Student: How can a binder grip a site where greasy aromatic rings lie among polar and charged groups that need partners once water is displaced? This one belongs to a cyclophilin TM1367-like domain-containing protein from a Candidatus Woesearchaeota archaeon.

The target sequence is: MNVKIKDKEFSCNLLDDEVAKSIPLPIKGNLSRWGDEVYVLVDFDIKMKDDGKIFEVGDMIYWKSNKTGNRGIAIFFGNTPNSDKPKANDACACRLIGKLEGKNWDISDVKKGDCMELF

The starting 90-residue minibinder is: SLEKVIRKLEEKMPDYVDQFVNRYGLSEGDAEELKQEILDEYKYEHEDEEEDEDEEELIEKVLEDFGERLAAYVSSGDLSADERRALLKQ

Predicted complex (target, then binder):
């Protein structure tokens, strides 16, 4: 899977996982940011088991909010606010679907509203 | 400087609005109103102050307070729109 955020491109290795395989591509949207988490809202619903809330840098997740019914794809480039680890929102069920290739990614210039594409 | 702190807050506070609206279901209007109230209050309280404070620490404290007030709003989700607006203006 290819990921484009603003003017930067990344590669993501999807897991051999039924949720990961069910992600319809392409996805394009205006991103939201939460510390070093970057996510885009999506309109598809995939049934899944929750993998918990603590993740690793480079993880890609599919999430669904139990409060809003909103769904999204998120990438953790680093820690989220008030945490020493990538931490997903407590209101969401979360499924690990992929891992970014490489390391030391720089998203310091990425802001809310920038374009995020998965393809 | 006051201008620098406000610019940083205006850059970061919308991320908090998105988090609480998208994932907790807080009203965007209520979250935006609280954001603007906090920014206006900060500008008023600091319009005459010098640039000798730790600006990064001040930004973090304001963002922490914003997050706590948004979370309190979510916890009071059974309140009417008018009651929630009253809490935001405290």
């Amino acid at each position: 899977m290819n990921v484009k955020i603003k003017d930067k491109e990344f590669s993501c290795n999807l897991l051999d996982d039924e949720v990961a395989k069910s992600i319809p591509l392409p996805i394009k949207g205006n991103l939201s940011r939460w510390g070093d988490e970057v996510y885009v809202l999506v309109d598809f619903d995939i049934k899944m088991k929750d993998d918990g809330k603590i993740f690793e840098v480079g993880d890609m997740i599919y999430w669904k909010s139990n409060k809003t019914g909103n769904r999204g794809i998120a990438i953790f480039f680093g820690n989220t606010p008030n945490s020493d680890k990538p931490k997903a929102n407590d209101a969401c069920a979360c499924r690990l679907i992929g891992k970014l290739e490489g390391k030391n990614w720089d998203i310091s210039d990425v802001k809310k509203g920038d374009c995020m594409e998965l393809f | 400087s006051l201008e620098k702190v406000i610019r940083k807050l205006e850059e970061k506070m919308p991320d908090y609005v998105d988090q609480f609206v998208n994932r907790y279901g807080l009203s965007e209007g209520d979250a935006e109103e609280l954001k603007q109230e906090i920014l206006d209050e900060y500008k008023y309280e600091h319009e005459d102050e010098e640039e000798d404070e730790d600006e990064e620490e001040l930004i973090e404290k304001v963002l922490e307070d914003f997050g706590e007030r948004l979370a309190a709003y979510v916890s009071s989700g059974d309140l009417s729109a008018d009651e929630r607006r009253a809490l935001l203006k405290q």

Tutor: Its first helix, from P14 to Y24, lies against the target's strands and loops. All structures and binding effects here are computed estimates, presumably sensible but not measured. Each mutant is built on, and compared with, the best binder so far: the incumbent.

Student: Does D15N with Y16R give better predicted affinity than the starting design?

Tutor: No, far poorer. Binder D15 rests against target R33, and Y16 against target W34. The mutant cannot be placed reliably, perhaps because it removes a negative charge and adds a positive one near R33.

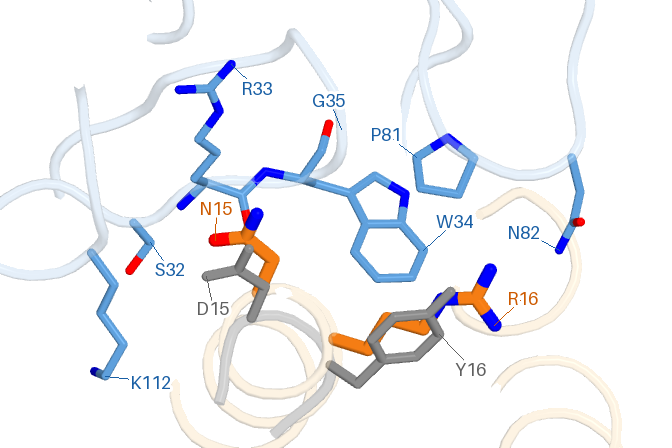
D15N and Y16R overlaid on the earlier pose near target R33 and W34, with old side chains gray, new ones orange and target residues blue. These views use one predicted model apiece and draw its polar contacts as dashes; only those that persist from model to model count as bonds in the text.

Student: Is P14Y with N22S a predicted improvement or regression?

Tutor: A regression. Tyrosine keeps proline's contact with target K112. Serine retains the backbone hydrogen bonds to target T68 and N70 but loses asparagine's bond to Y39. Contacts gained elsewhere apparently do not compensate.

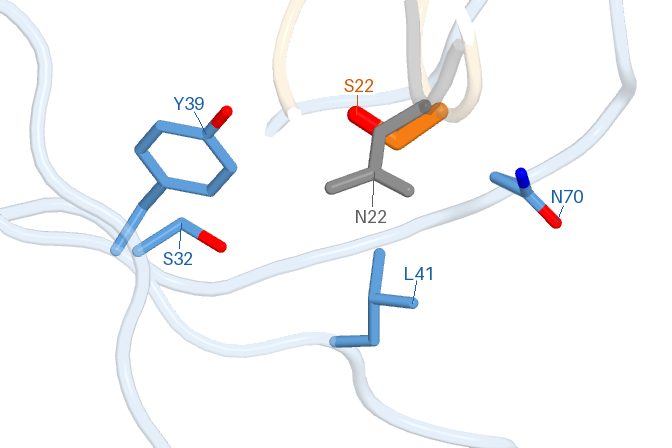
N22S beside target S32, Y39, L41 and N70.

Student: Do Y16W and G25A impair predicted binding?

Tutor: Yes, severely. Y16 touches target W34, and loop residue G25 grazes target T68; the mutant's placement is uncertain. A larger ring may crowd the site, or the loop may need glycine's flexibility.

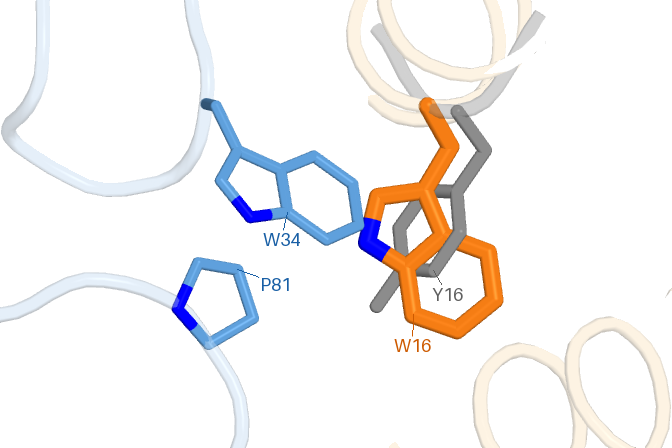
Y16W overlaid on the earlier pose, near target W34 and P81.

Student: Are D15S, N22Q and R23A together an upgrade?

Tutor: No, a steep predicted downgrade, without a dependable pose. R23 fills a pocket formed by target Y39, W63, N89 and C92 and makes a salt bridge to E37. Alanine would leave that largely empty, though the other edits may contribute.

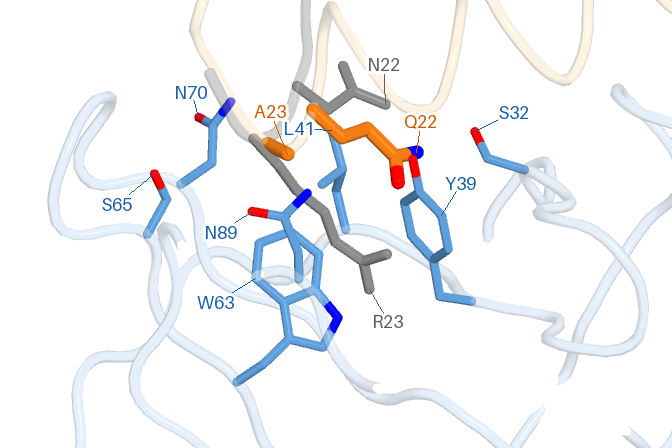
R23A and N22Q overlaid on the earlier pose, near target Y39, W63 and N89.

Student: Does Y16L with Y24N improve affinity?

Tutor: No, predicted affinity is poorer. Leucine still meets target W34, while asparagine trades tyrosine's packing against target N89 and A91 for a hydrogen bond to N89. Losing broad ring surfaces may be the cost.

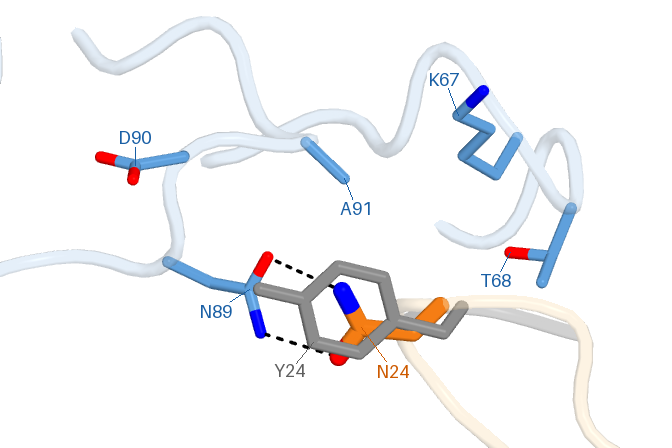
Y24N beside target N89, D90 and A91.

Student: Is R23M with G25Q an improvement or a regression?

Tutor: A predicted regression. Methionine keeps the pocket contacts and the backbone bond to target S65 but loses the E37 salt bridge. Q25 bonds to the backbone of target K67, and Y24 to N89. These contacts do not settle which edit hurts.

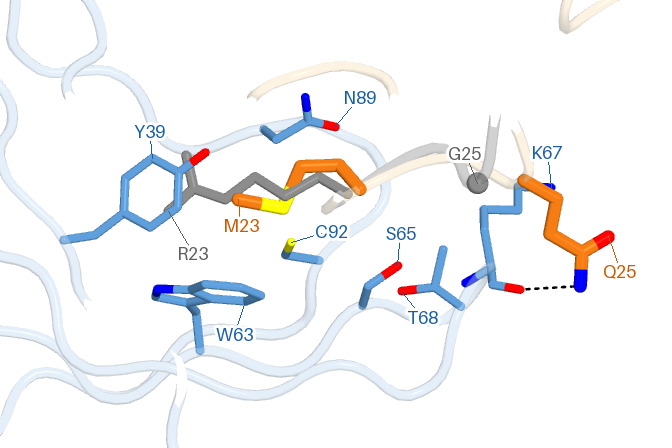
R23M and G25Q near target Y39, W63, K67 and C92.

Student: Do D18Q and Q19W impair binding?

Tutor: Yes, heavily in the prediction, which finds no trustworthy arrangement. D18 hydrogen-bonds to target S32 and pairs with K112, while Q19 lies against target W34. Glutamine cannot form that salt bridge, and tryptophan may be too bulky.

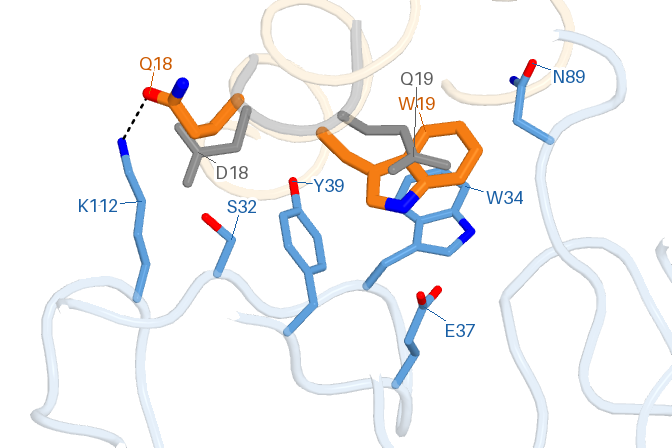
D18Q and Q19W near target S32, W34 and K112.

Student: Is D18W with Q19L an upgrade?

Tutor: No, a large predicted downgrade, again with no settled pose. Both pairs discard the charge facing target K112 and change Q19, so either loss could matter.

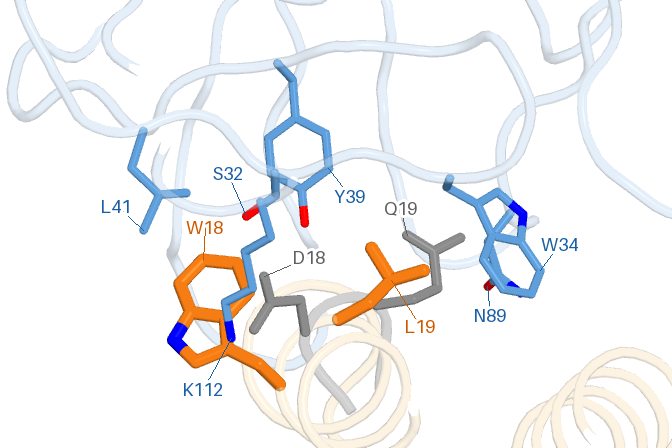
D18W and Q19L near target S32, W34 and K112.

Student: Do L34I, E64R and G67W give better affinity?

Tutor: Yes, better predicted affinity, making this the incumbent. None of these binder positions had a lasting target contact, but W67, on the third helix, now reaches target W34. That added aromatic surface plausibly helps, though I34 and R64 could act indirectly. Binder Y24 also bonds to target N89, while binder L79 and A86 meet target K67 and D90, respectively.

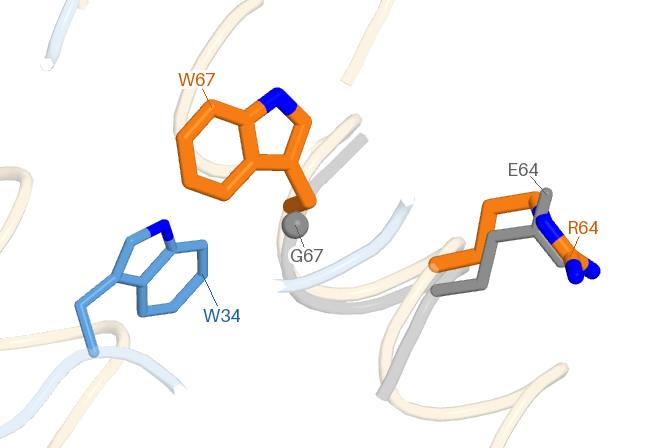
G67W and E64R with target W34.

Student: Are Y16E, R23Y and L79F an improvement or a regression?

Tutor: A predicted regression. Y23 occupies the pocket without the salt bridge, E16 still touches target W34, and F79 still touches target K67. Binder D15 loses target R33, though new polar contacts appear elsewhere. Glutamate may be a poor partner for W34's ring.

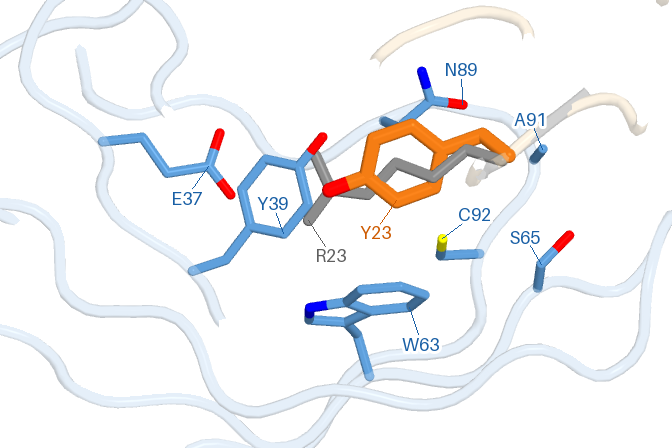
R23Y among target E37, Y39, W63 and C92.

Student: Do R23H, Y24F and L79F impair binding?

Tutor: Yes, the predicted loss is large. Histidine stays in the pocket without pairing with target E37, F24 lacks the hydroxyl that bonded to target N89, and F79 loses target K67. Binder P14 and D18 also lose packing, so the damage may be spread out.

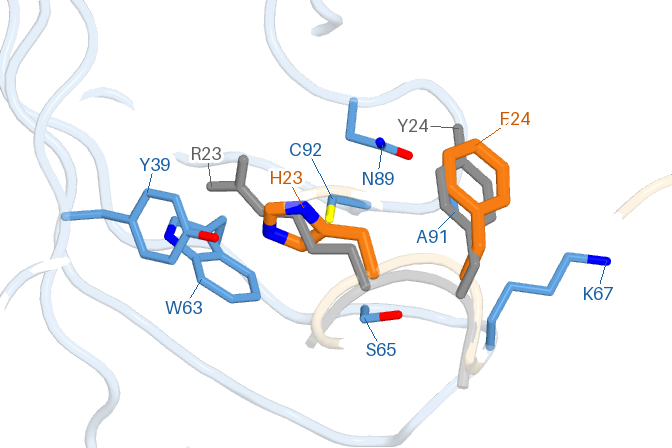
R23H and Y24F near target Y39, W63, N89 and A91.

Student: Is D15E with N22P an upgrade?

Tutor: No, a major predicted downgrade, with the pose unresolved. Glutamate preserves the charge near target R33, but proline tends to disrupt helices and could displace the backbone that bonds to target T68 and N70.

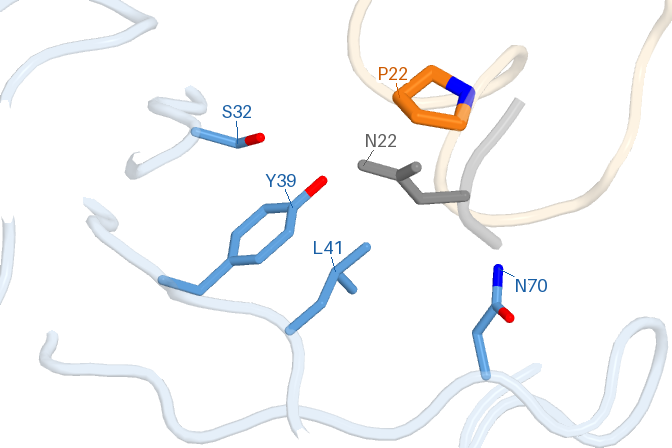
N22P beside target Y39, L41 and N70.

Student: Do P14K, V21T and R23L give better affinity?

Tutor: No, predicted affinity is far poorer, and no convincing complex emerges. Lysine might repel target K112, and leucine may fit arginine's pocket badly. V21 only brushes target T68 and N70, so threonine's role is unclear.

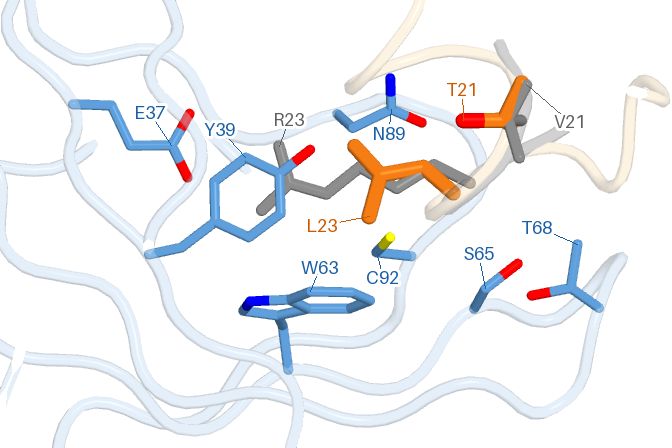
R23L and V21T overlaid on the earlier pose, near target Y39, W63 and T68.

Student: Is N22S with R23E an improvement or a regression?

Tutor: A large predicted regression, lacking a reliable pose. Glutamate would bring a negative charge near target E37, arginine's former partner, while serine shortens a side chain that reached target Y39 and L41.

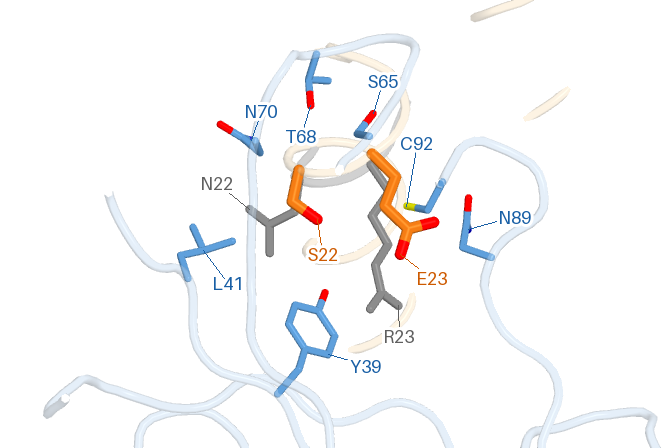
R23E and N22S overlaid on the earlier pose, near target Y39, L41 and N89.

Student: Do P14I and L79R impair binding?

Tutor: Yes, greatly, by prediction. Isoleucine still touches target K112, but R79 loses target K67, perhaps through charge repulsion. Binder N22 trades target L41 for a bond to S32, and binder A86 leaves target D90.

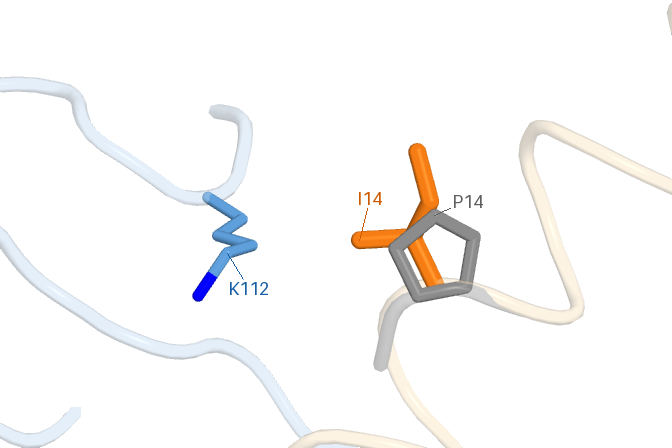
P14I beside target K112.

Student: Are P14N, D15T and D78E an upgrade?

Tutor: No, a sharp predicted downgrade. N14 and T15 keep their contacts with target K112 and R33, and E78 loses only a glancing touch of target K67. The contacts explain little; proline's rigidity or D15's charge may matter.

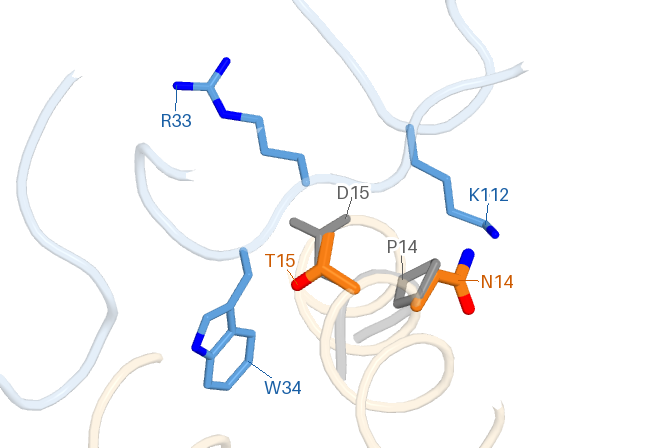
D15T and P14N near target R33, W34 and K112.

Student: Does N22I with R23F give better affinity?

Tutor: Yes, predicted affinity improves, and this becomes the incumbent. Isoleucine gives up the hydrogen bond to target Y39 and the L41 contact but nestles against Y39 and W63. Phenylalanine fills the pocket without the E37 salt bridge, and both positions keep their backbone bonds. Binder Q19 now hydrogen-bonds to target Y39 and N89, though some packing elsewhere is lost. The nonpolar pair probably suits the aromatic walls, but neither edit is tested alone.

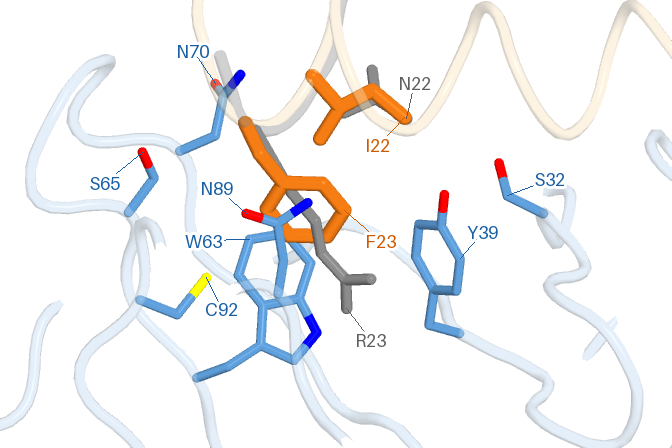
R23F and N22I among target Y39, W63, N89 and C92.

Student: Are D15N, Y16V and Y24N an improvement or a regression?

Tutor: A large predicted regression. N15 still meets target R33, but valine scarcely reaches target W34. N24 hydrogen-bonds to target K67 while losing N89 and A91. Smaller side chains seem to leave these surfaces poorly covered.

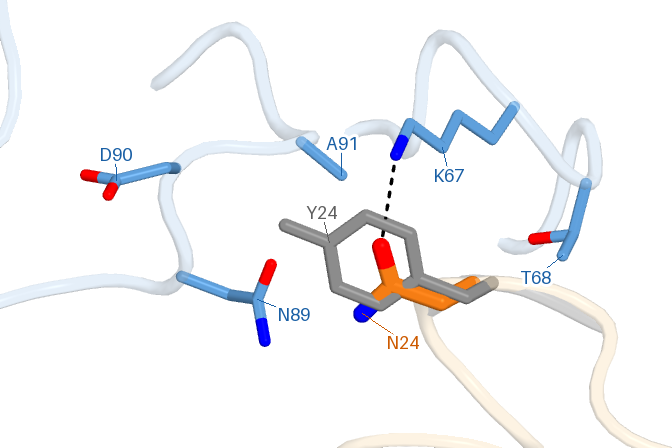
Y24N beside target K67, N89 and A91.

Student: Which design is best overall?

Tutor: The one carrying L34I, E64R, G67W, N22I and R23F, predicted to bind better than the start, with a confidently modelled interface.

Its sequence is: SLEKVIRKLEEKMPDYVDQFVIFYGLSEGDAEEIKQEILDEYKYEHEDEEEDEDEEELIEKVLRDFWERLAAYVSSGDLSADERRALLKQ

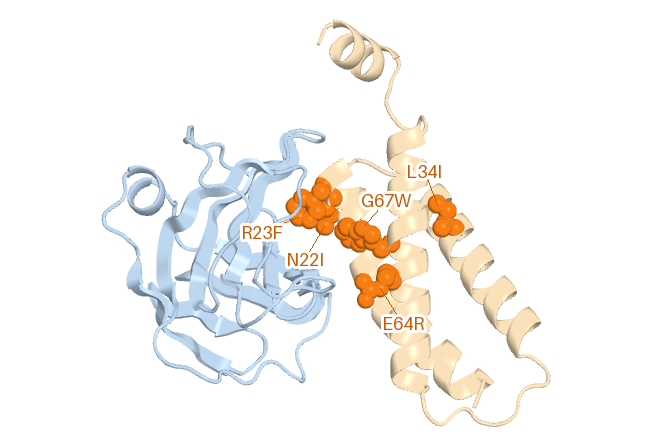
The final complex, with the target pale blue, the binder pale orange and side chains changed from the start as orange spheres.

Student: What does this target want from a binder?

Tutor: The predictions favor I22 and F23 together against target Y39 and W63, with their backbone bonded to target S65, T68 and N70. Arginine's salt bridge is dispensable in that pairing, but other replacements at 23, even rings, appear only in poorer mutants.

Around this core, they favor binder Y16 and W67 covering target W34, Y24 offering a ring and hydroxyl near target A91 and N89, and Q19 bonding to target Y39 and N89. They also favor keeping P14, with acidic D15 and D18 facing target R33 and K112, respectively.

They disfavor shrinking the tyrosines, putting proline at 22 or a tiny or acidic side chain at 23, and placing positive charges beside the target's lysines and arginine. Since every mutant combines edits, each single-position preference remains an inference.